Engineer: The target is a Lactobacillus transposase, possibly just one domain of it: MKTALMQTYPKAHFQRCLVHVMRNICAKVRVEDREAIITSLSKFINSLNKQEGITVLHSFYSKWQKAYKHVIQNVKDLEADLLVFITIRNRSEV

The starting design is a 66-residue minibinder: QNEDEDDELLDELFDVLEEIIDSSDFEERIEEFRRILKRLPKNMQKIFLKILEQLFDQIVESIFDQ

Modelled complex:
Amino acid sequence: MKTALMQTYPKAHFQRCLVHVMRNICAKVRVEDREAIITSLSKFINSLNKQEGITVLHSFYSKWQKAYKHVIQNVKDLEADLLVFITIRNRSEV
Amino acid sequence: QNEDEDDELLDELFDVLEEIIDSSDFEERIEEFRRILKRLPKNMQKIFLKILEQLFDQIVESIFDQ
């Protein structure tokens, strides 16, 4: 088991997941909607706990599912990874 | 038309960002990131900086460090 390598890359893995989500949004979402979608993603990332994050995501999905089904599906596919990182980040706060 | 130019700039921006995540040439990549970011519309610059502040502290500090 390569424990030292795994400990040094968790942050980079989350950063790559976020870049993938952002690329997909910019490629598939019209310019006038990009700000609203990306702002919702920022609120999710800044959530204080997992339950708040889930609430923000569900509201985000409901708002955009009909207009951007494939974009929303991409975020849903990555939801677990995104929630785990937020939980780990907040653990260091006390 | 403006959408096509913005999309190309965004692709370049994301490519540089991935290089920063994986690269040891941080200072040169930050300059490239800064140049591309400045060419985007101001509302897009604001959105990107808001996300980056939360996740990529080193990049944001370098951009604002004068």

Analyst: All the structures and outcomes here are computed predictions, untested by experiment.

Engineer: Take F14W/E18V, in the binder's first helix. Phe14 lies against the target's Val19, Met22, Arg23 and Cys26, while Glu18 touches Val19 and forms a salt bridge with Arg23. What happens?

Analyst: Predicted binding is essentially unchanged, so the starting design remains the running best. Trp14 keeps the ring's contacts except Cys26, and Val18 trades the salt bridge for packing on target Arg16 and Val19. Another large aromatic seems tolerable at 14, at least in this pairing.

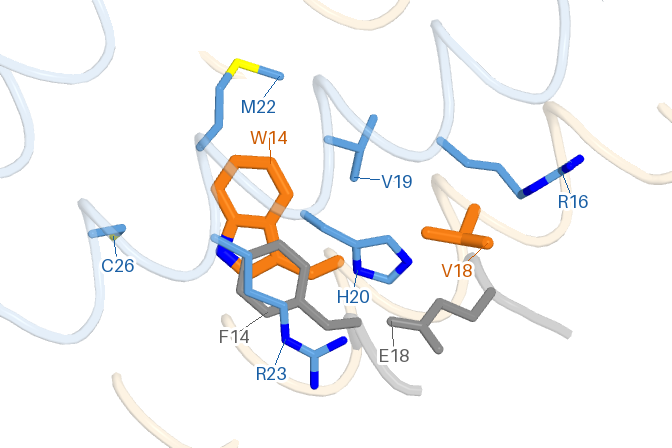
F14W/E18V near target Arg16, Val19, Met22, Arg23 and Cys26, with old side chains gray, new ones orange and target residues blue. In every panel, a dashed line is a polar contact in that particular model; the text counts only contacts that most of the models share.

Engineer: What about F14I/D22E? Besides replacing that ring, it lengthens binder Asp22, which pairs with target Arg16.

Analyst: This mutant is predicted to weaken binding and is dropped. No reliable bound arrangement emerges. Isoleucine may cover less surface than the ring, but the two changes can't be separated.

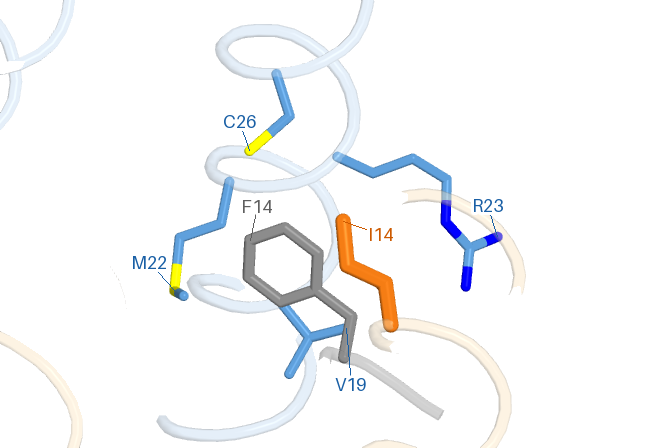
F14I with target Val19, Met22, Arg23 and Cys26.

Engineer: In the binder's third helix, Phe48 rests on target Met22. How does F48M fare?

Analyst: It is predicted to boost binding and becomes the running best. Met48 itself has no consistent contact, but binder Leu55 gains packing against target Gln15 and Val19. Perhaps a flexible side chain lets the helix settle better than a rigid ring does.

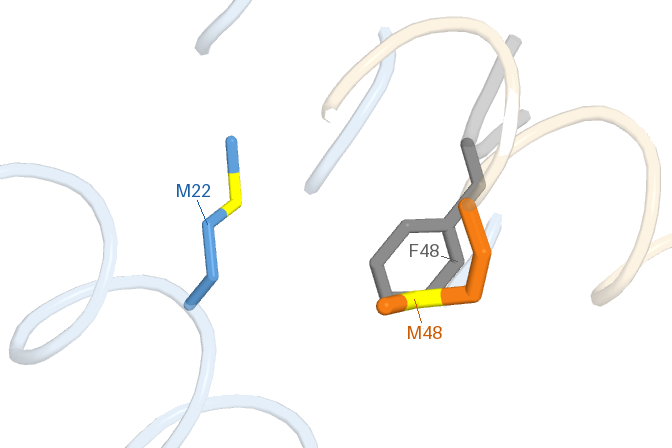
F48M beside target Met22.

Engineer: On that background, try D22H/I47A. Asp22 has its salt bridge to target Arg16, and Ile47 touches target Glu35 and Ile38.

Analyst: The predicted effect is strongly negative, and the binder's placement becomes uncertain. Losing the charge pair, the nonpolar bulk or both could be responsible. Neither change is kept.

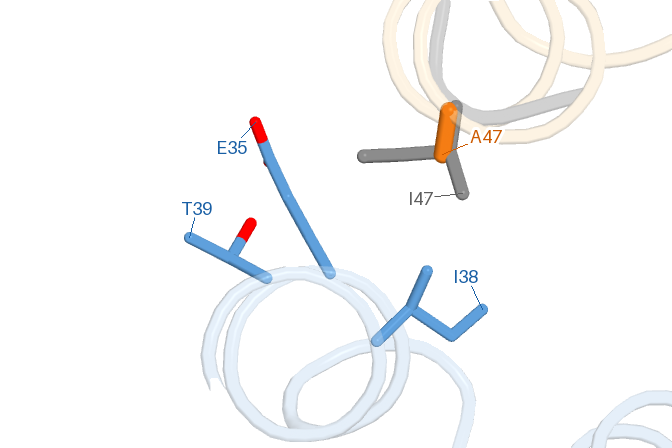
I47A overlaid on the earlier design's pose, with target Glu35, Ile38 and Thr39.

Engineer: And I47M alone, at that same contact with Glu35 and Ile38?

Analyst: It is predicted to leave binding about the same, so Ile47 stays. Methionine keeps target Ile38 and reaches Cys26 and Arg34 in place of Glu35, apparently an even trade.

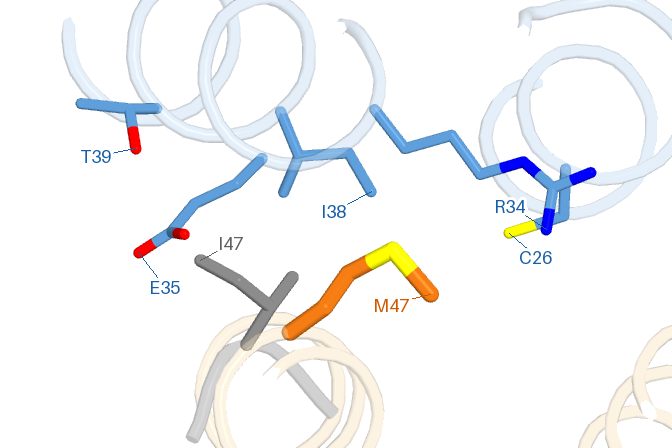
I47M among target Cys26, Arg34, Glu35 and Ile38.

Engineer: In the running best, binder Phe14 sits on target Met22, Arg23 and Cys26. What does F14D do?

Analyst: It is predicted to diminish binding sharply, with no dependable docking, and is discarded. Although target Arg23 could welcome an acid, the patch is largely nonpolar, and a small charged group probably covers it poorly.

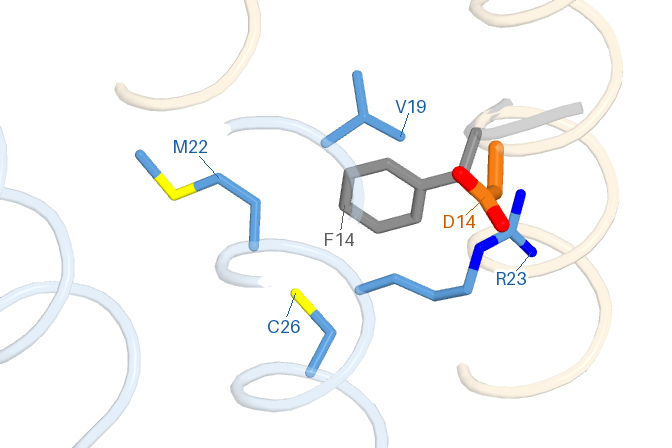
F14D overlaid on the earlier design's pose, with target Val19, Met22, Arg23 and Cys26.

Engineer: Binder Ile51, in the third helix, touches target Met22 and Ile38. How about I51L?

Analyst: Binding is predicted to weaken, so the running best holds. Leucine keeps both contacts and adds target Ser42 and Ile45, while binder Leu55 loses target Val19. The different branching may nudge the helix; touching more residues need not mean fitting better.

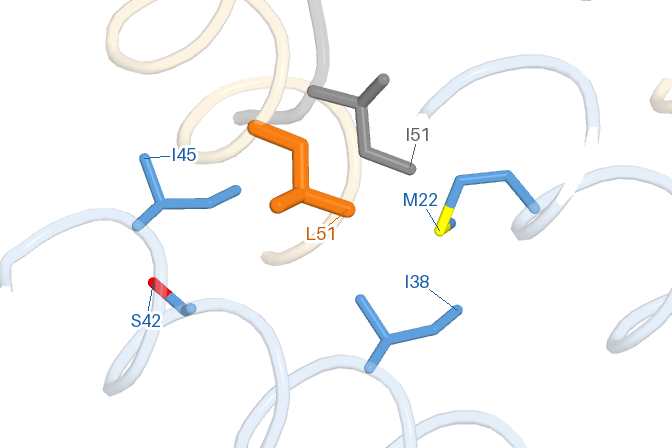
I51L with target Met22, Ile38, Ser42 and Ile45.

Engineer: I51A/Q58E shrinks that isoleucine and alters Gln58, in the fourth helix, which only grazes target Lys11 and Arg89. The result?

Analyst: The predicted effect is neutral, and the pair isn't adopted. Ala51 still reaches target Met22 and Ile38, and Glu58 forms a salt bridge with Lys11, but binder Leu55 loses its hold on target Gln15. Gains and losses may cancel.

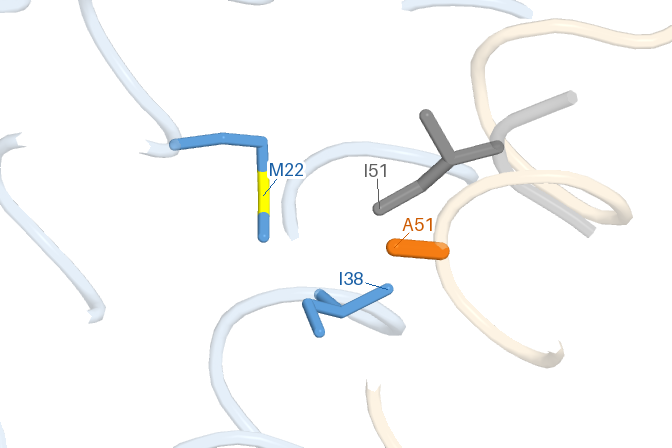
I51A beside target Met22 and Ile38.

Engineer: Consider D6E/I51A. Asp6, in the first helix, has no regular partner, and Ile51 again starts on target Met22 and Ile38.

Analyst: Here the predicted effect is negative, so nothing carries forward. Glu6 gains a salt bridge to target Arg34, but Ala51 only brushes its surroundings and binder Leu55 loses target Val19. Looser packing may outweigh the new charge pair.

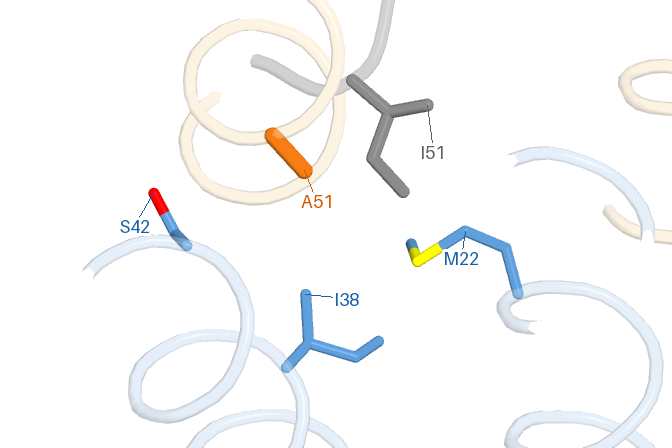
I51A with target Met22, Ile38 and Ser42.

Engineer: What of D65A? Asp65, in the fourth helix, makes no lasting contact with the target.

Analyst: No real change in binding is predicted, and Asp65 stays. Alanine makes no lasting contact either, as suits a position away from the interface.

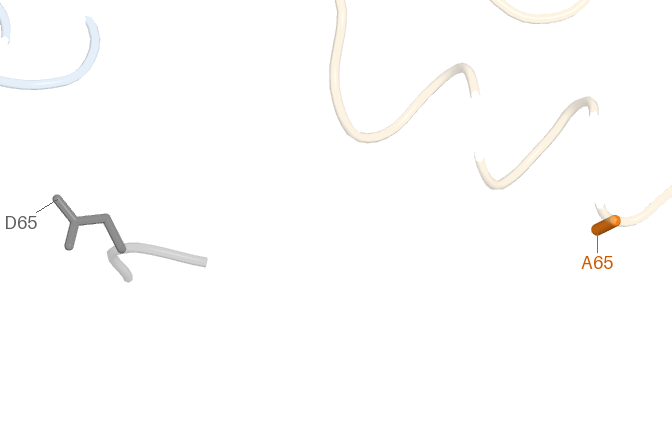
D65A with the old binder overlaid on the mutant's pose and no target residue near enough to draw.

Engineer: F14D/N43K replaces the ring on target Met22, Arg23 and Cys26, along with Asn43, which skims target Glu35 from the third helix. How does it do?

Analyst: This mutant is predicted to weaken binding greatly and is set aside. It has no well-defined bound position. F14D alone behaved the same way, so any attraction between Lys43 and target Glu35 seems unable to compensate.

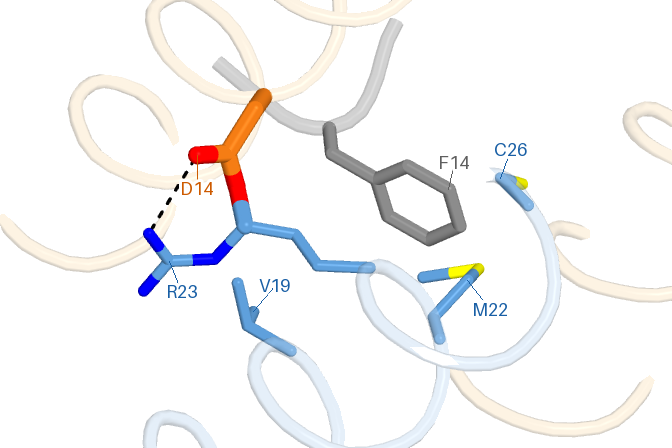
F14D near target Val19, Met22, Arg23 and Cys26.

Engineer: Binder Ile21, in the first helix, lies against target Ala12, Gln15 and Arg16. What about I21K?

Analyst: It is predicted to diminish binding, so Ile21 remains. Lysine puts a positive charge near target Arg16, and binder Asp22 loses its salt bridge to that arginine. Repulsion and lost nonpolar packing are the likely causes.

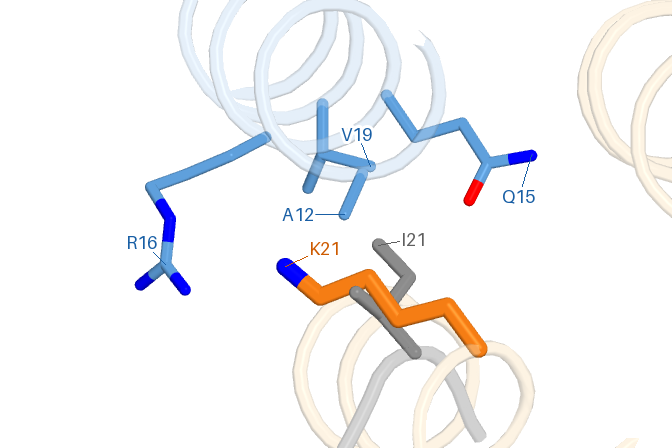
I21K with target Ala12, Gln15, Arg16 and Val19.

Engineer: And F14H/I59L? Phe14 covers target Met22, Arg23 and Cys26, while Ile59, in the fourth helix, hardly reaches target Lys11.

Analyst: The predicted effect is heavily negative, with no trustworthy placement, and both changes are dropped. I suspect the smaller, more polar histidine ring, though I59L isn't tested separately.

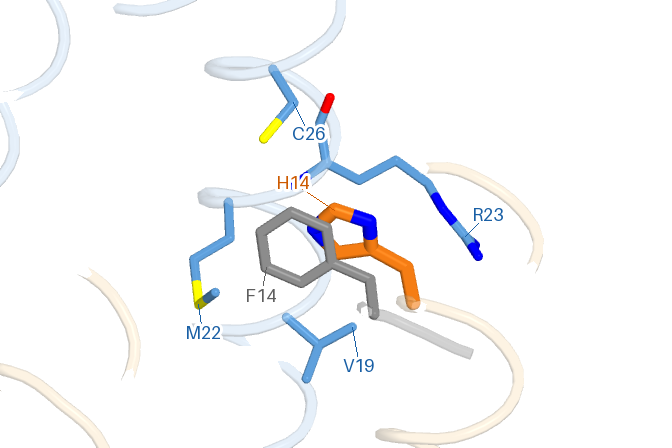
F14H beside target Val19, Met22, Arg23 and Cys26.

Engineer: F14Y adds only a hydroxyl to the ring on that patch. What follows?

Analyst: Binding is predicted to weaken drastically, so Phe14 stays. Without a credible bound structure, contacts can't show why. The site may have no room or partner for a hydroxyl at the ring's tip, which tryptophan doesn't carry.

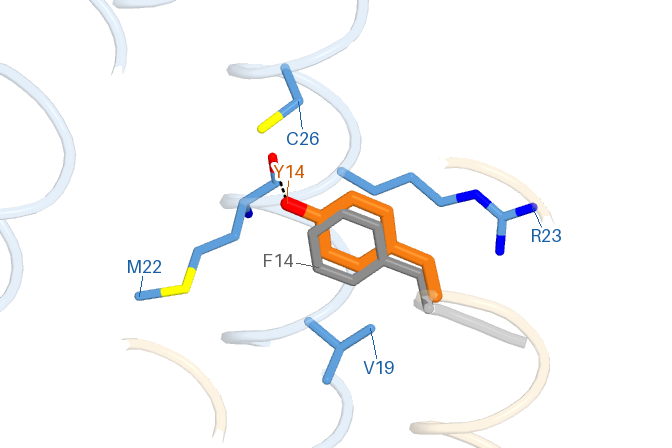
F14Y against target Val19, Met22, Arg23 and Cys26.

Engineer: In the third helix, Lys50 leans on target Ser42, next to Ile51 on Met22 and Ile38. What does K50M/I51A give?

Analyst: The pair is predicted to diminish binding and isn't kept. Met50 only grazes target Thr39 and Ser42, Ala51 retains just Met22, and binder Leu55 loses Val19. Thinner packing from either change could explain it.

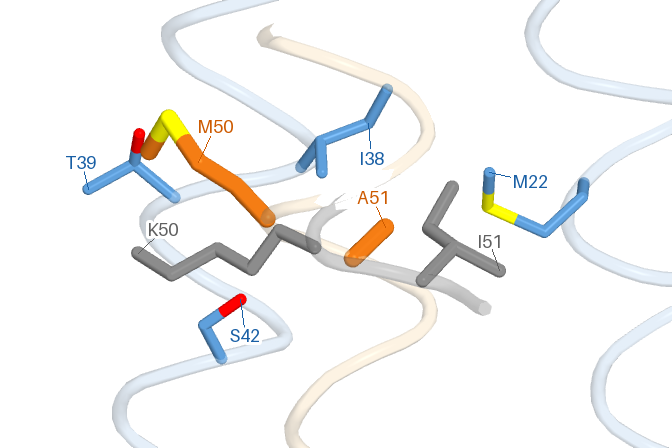
K50M/I51A with target Met22, Ile38, Thr39 and Ser42.

Engineer: Binder Phe56, in the loop after that helix, makes only glancing contact with target Gln15. How about F56I?

Analyst: Its predicted effect is negative, leaving the running best in place. Isoleucine has no steady partner on the target. So small a lost contact hardly explains the result; the ring might also support the binder's loop.

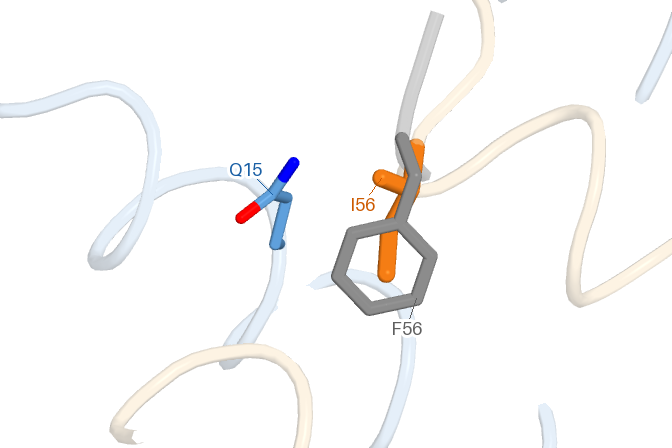
F56I near target Gln15.

Engineer: What about K50A by itself, trimming the lysine that rests on target Ser42?

Analyst: That is predicted to weaken binding, so Lys50 is retained. Alanine loses the contact, suggesting that lysine's long side chain does useful packing here.

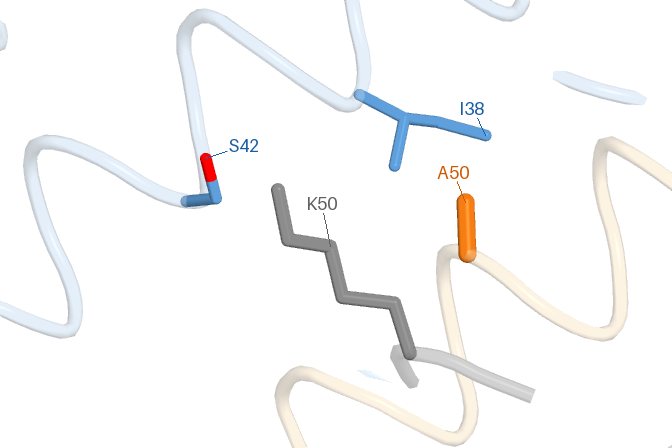
K50A with target Ile38 and Ser42.

Engineer: I47A/I51A shortens two side chains a helical turn apart, Ile47 on target Glu35 and Ile38, and Ile51 on Met22 and Ile38. What is the outcome?

Analyst: It is predicted to strengthen binding greatly and becomes the running best. The binder shifts, with Ala47 on target Ile38 and Ala51 on Met22. Binder Glu3, Leu17 and Met44 gain target Val31, Val19 and Glu35 respectively, although Leu55 loses Val19.

Shrinking both together may let the helix reseat in a way that shrinking one does not. Each alanine appeared earlier in mutants predicted to be neutral or weaker, and neither is tested alone, so the credit goes to the pair.

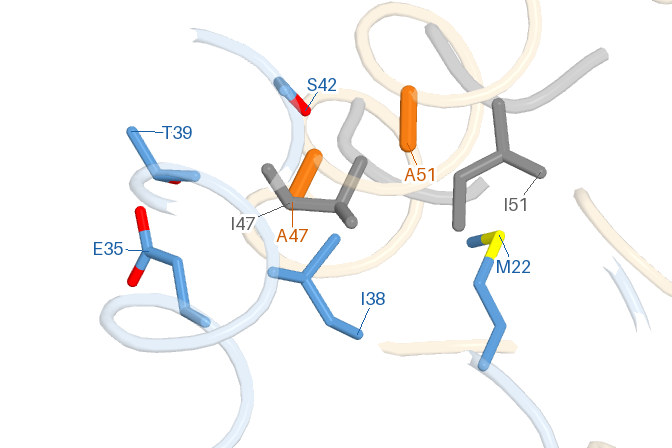
I47A/I51A with the old binder overlaid on the mutant's pose, near target Met22, Glu35, Ile38 and Ser42.

Engineer: From there, try D6E/Q54A. Asp6 now just brushes target Arg34, and Gln54, in the third helix, lies against target Ile45 and Phe85.

Analyst: Predicted binding stays about level, so neither change is adopted. Glu6 makes a salt bridge with target Arg34, while Ala54 keeps only Phe85 and binder Glu53 loses its hydrogen bond to target Asn46. These may offset each other.

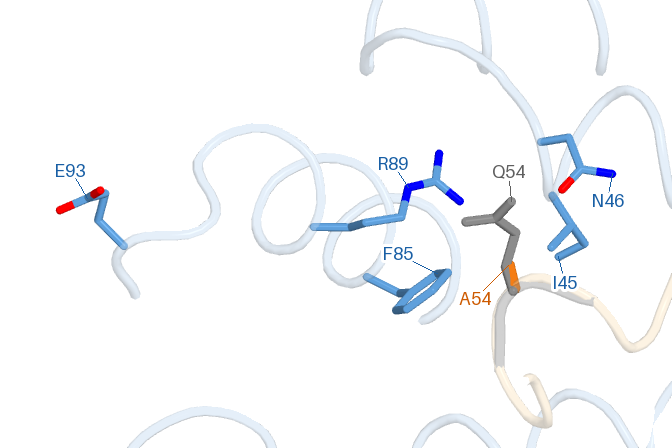
Q54A with target Ile45, Asn46, Phe85 and Arg89.

Engineer: Which design is best overall?

Analyst: The one carrying I47A/F48M/I51A, which has a confidently modelled interface and is predicted to bind far more strongly than the start: QNEDEDDELLDELFDVLEEIIDSSDFEERIEEFRRILKRLPKNMQKAMLKALEQLFDQIVESIFDQ

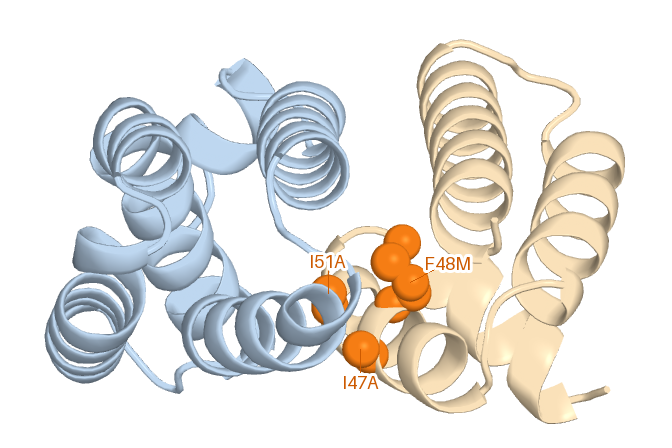
The whole final complex, with the target pale blue, the binder pale orange and side chains that differ from the start as orange spheres.

Engineer: So what does this target want from a binder?

Analyst: The predictions favor a large nonpolar ring at binder position 14, with phenylalanine covering target Val19, Met22, Arg23 and Cys26. Around it, binder Leu10, Leu17 and Ile21 supply nonpolar packing. Acids meet the target's positive charges: binder Asp7 pairs with Arg34, Asp11, Asp15 and Glu18 with Arg23, Asp22 with Arg16, and Asp57 with Lys11.

On the third helix, they favor alanines together at 47 and 51, facing target Ile38 and Met22, with a flexible methionine at 48, which touches Met22 in the final model. Binder Lys50 supplies a long side chain against target Ser42, Leu55 packs on the target's Phe14, Gln15, Leu18 and Phe85, and Phe56 places a ring against Gln15 and Val19.

They disfavor aspartate or tyrosine at 14, and probably histidine or isoleucine there too. Also to avoid are a positive charge at 21, alanine at 50, leucine at 51 and isoleucine at 56. Mutants with an added salt bridge bring no predicted gain, whereas both advances come from reducing bulk on the third helix.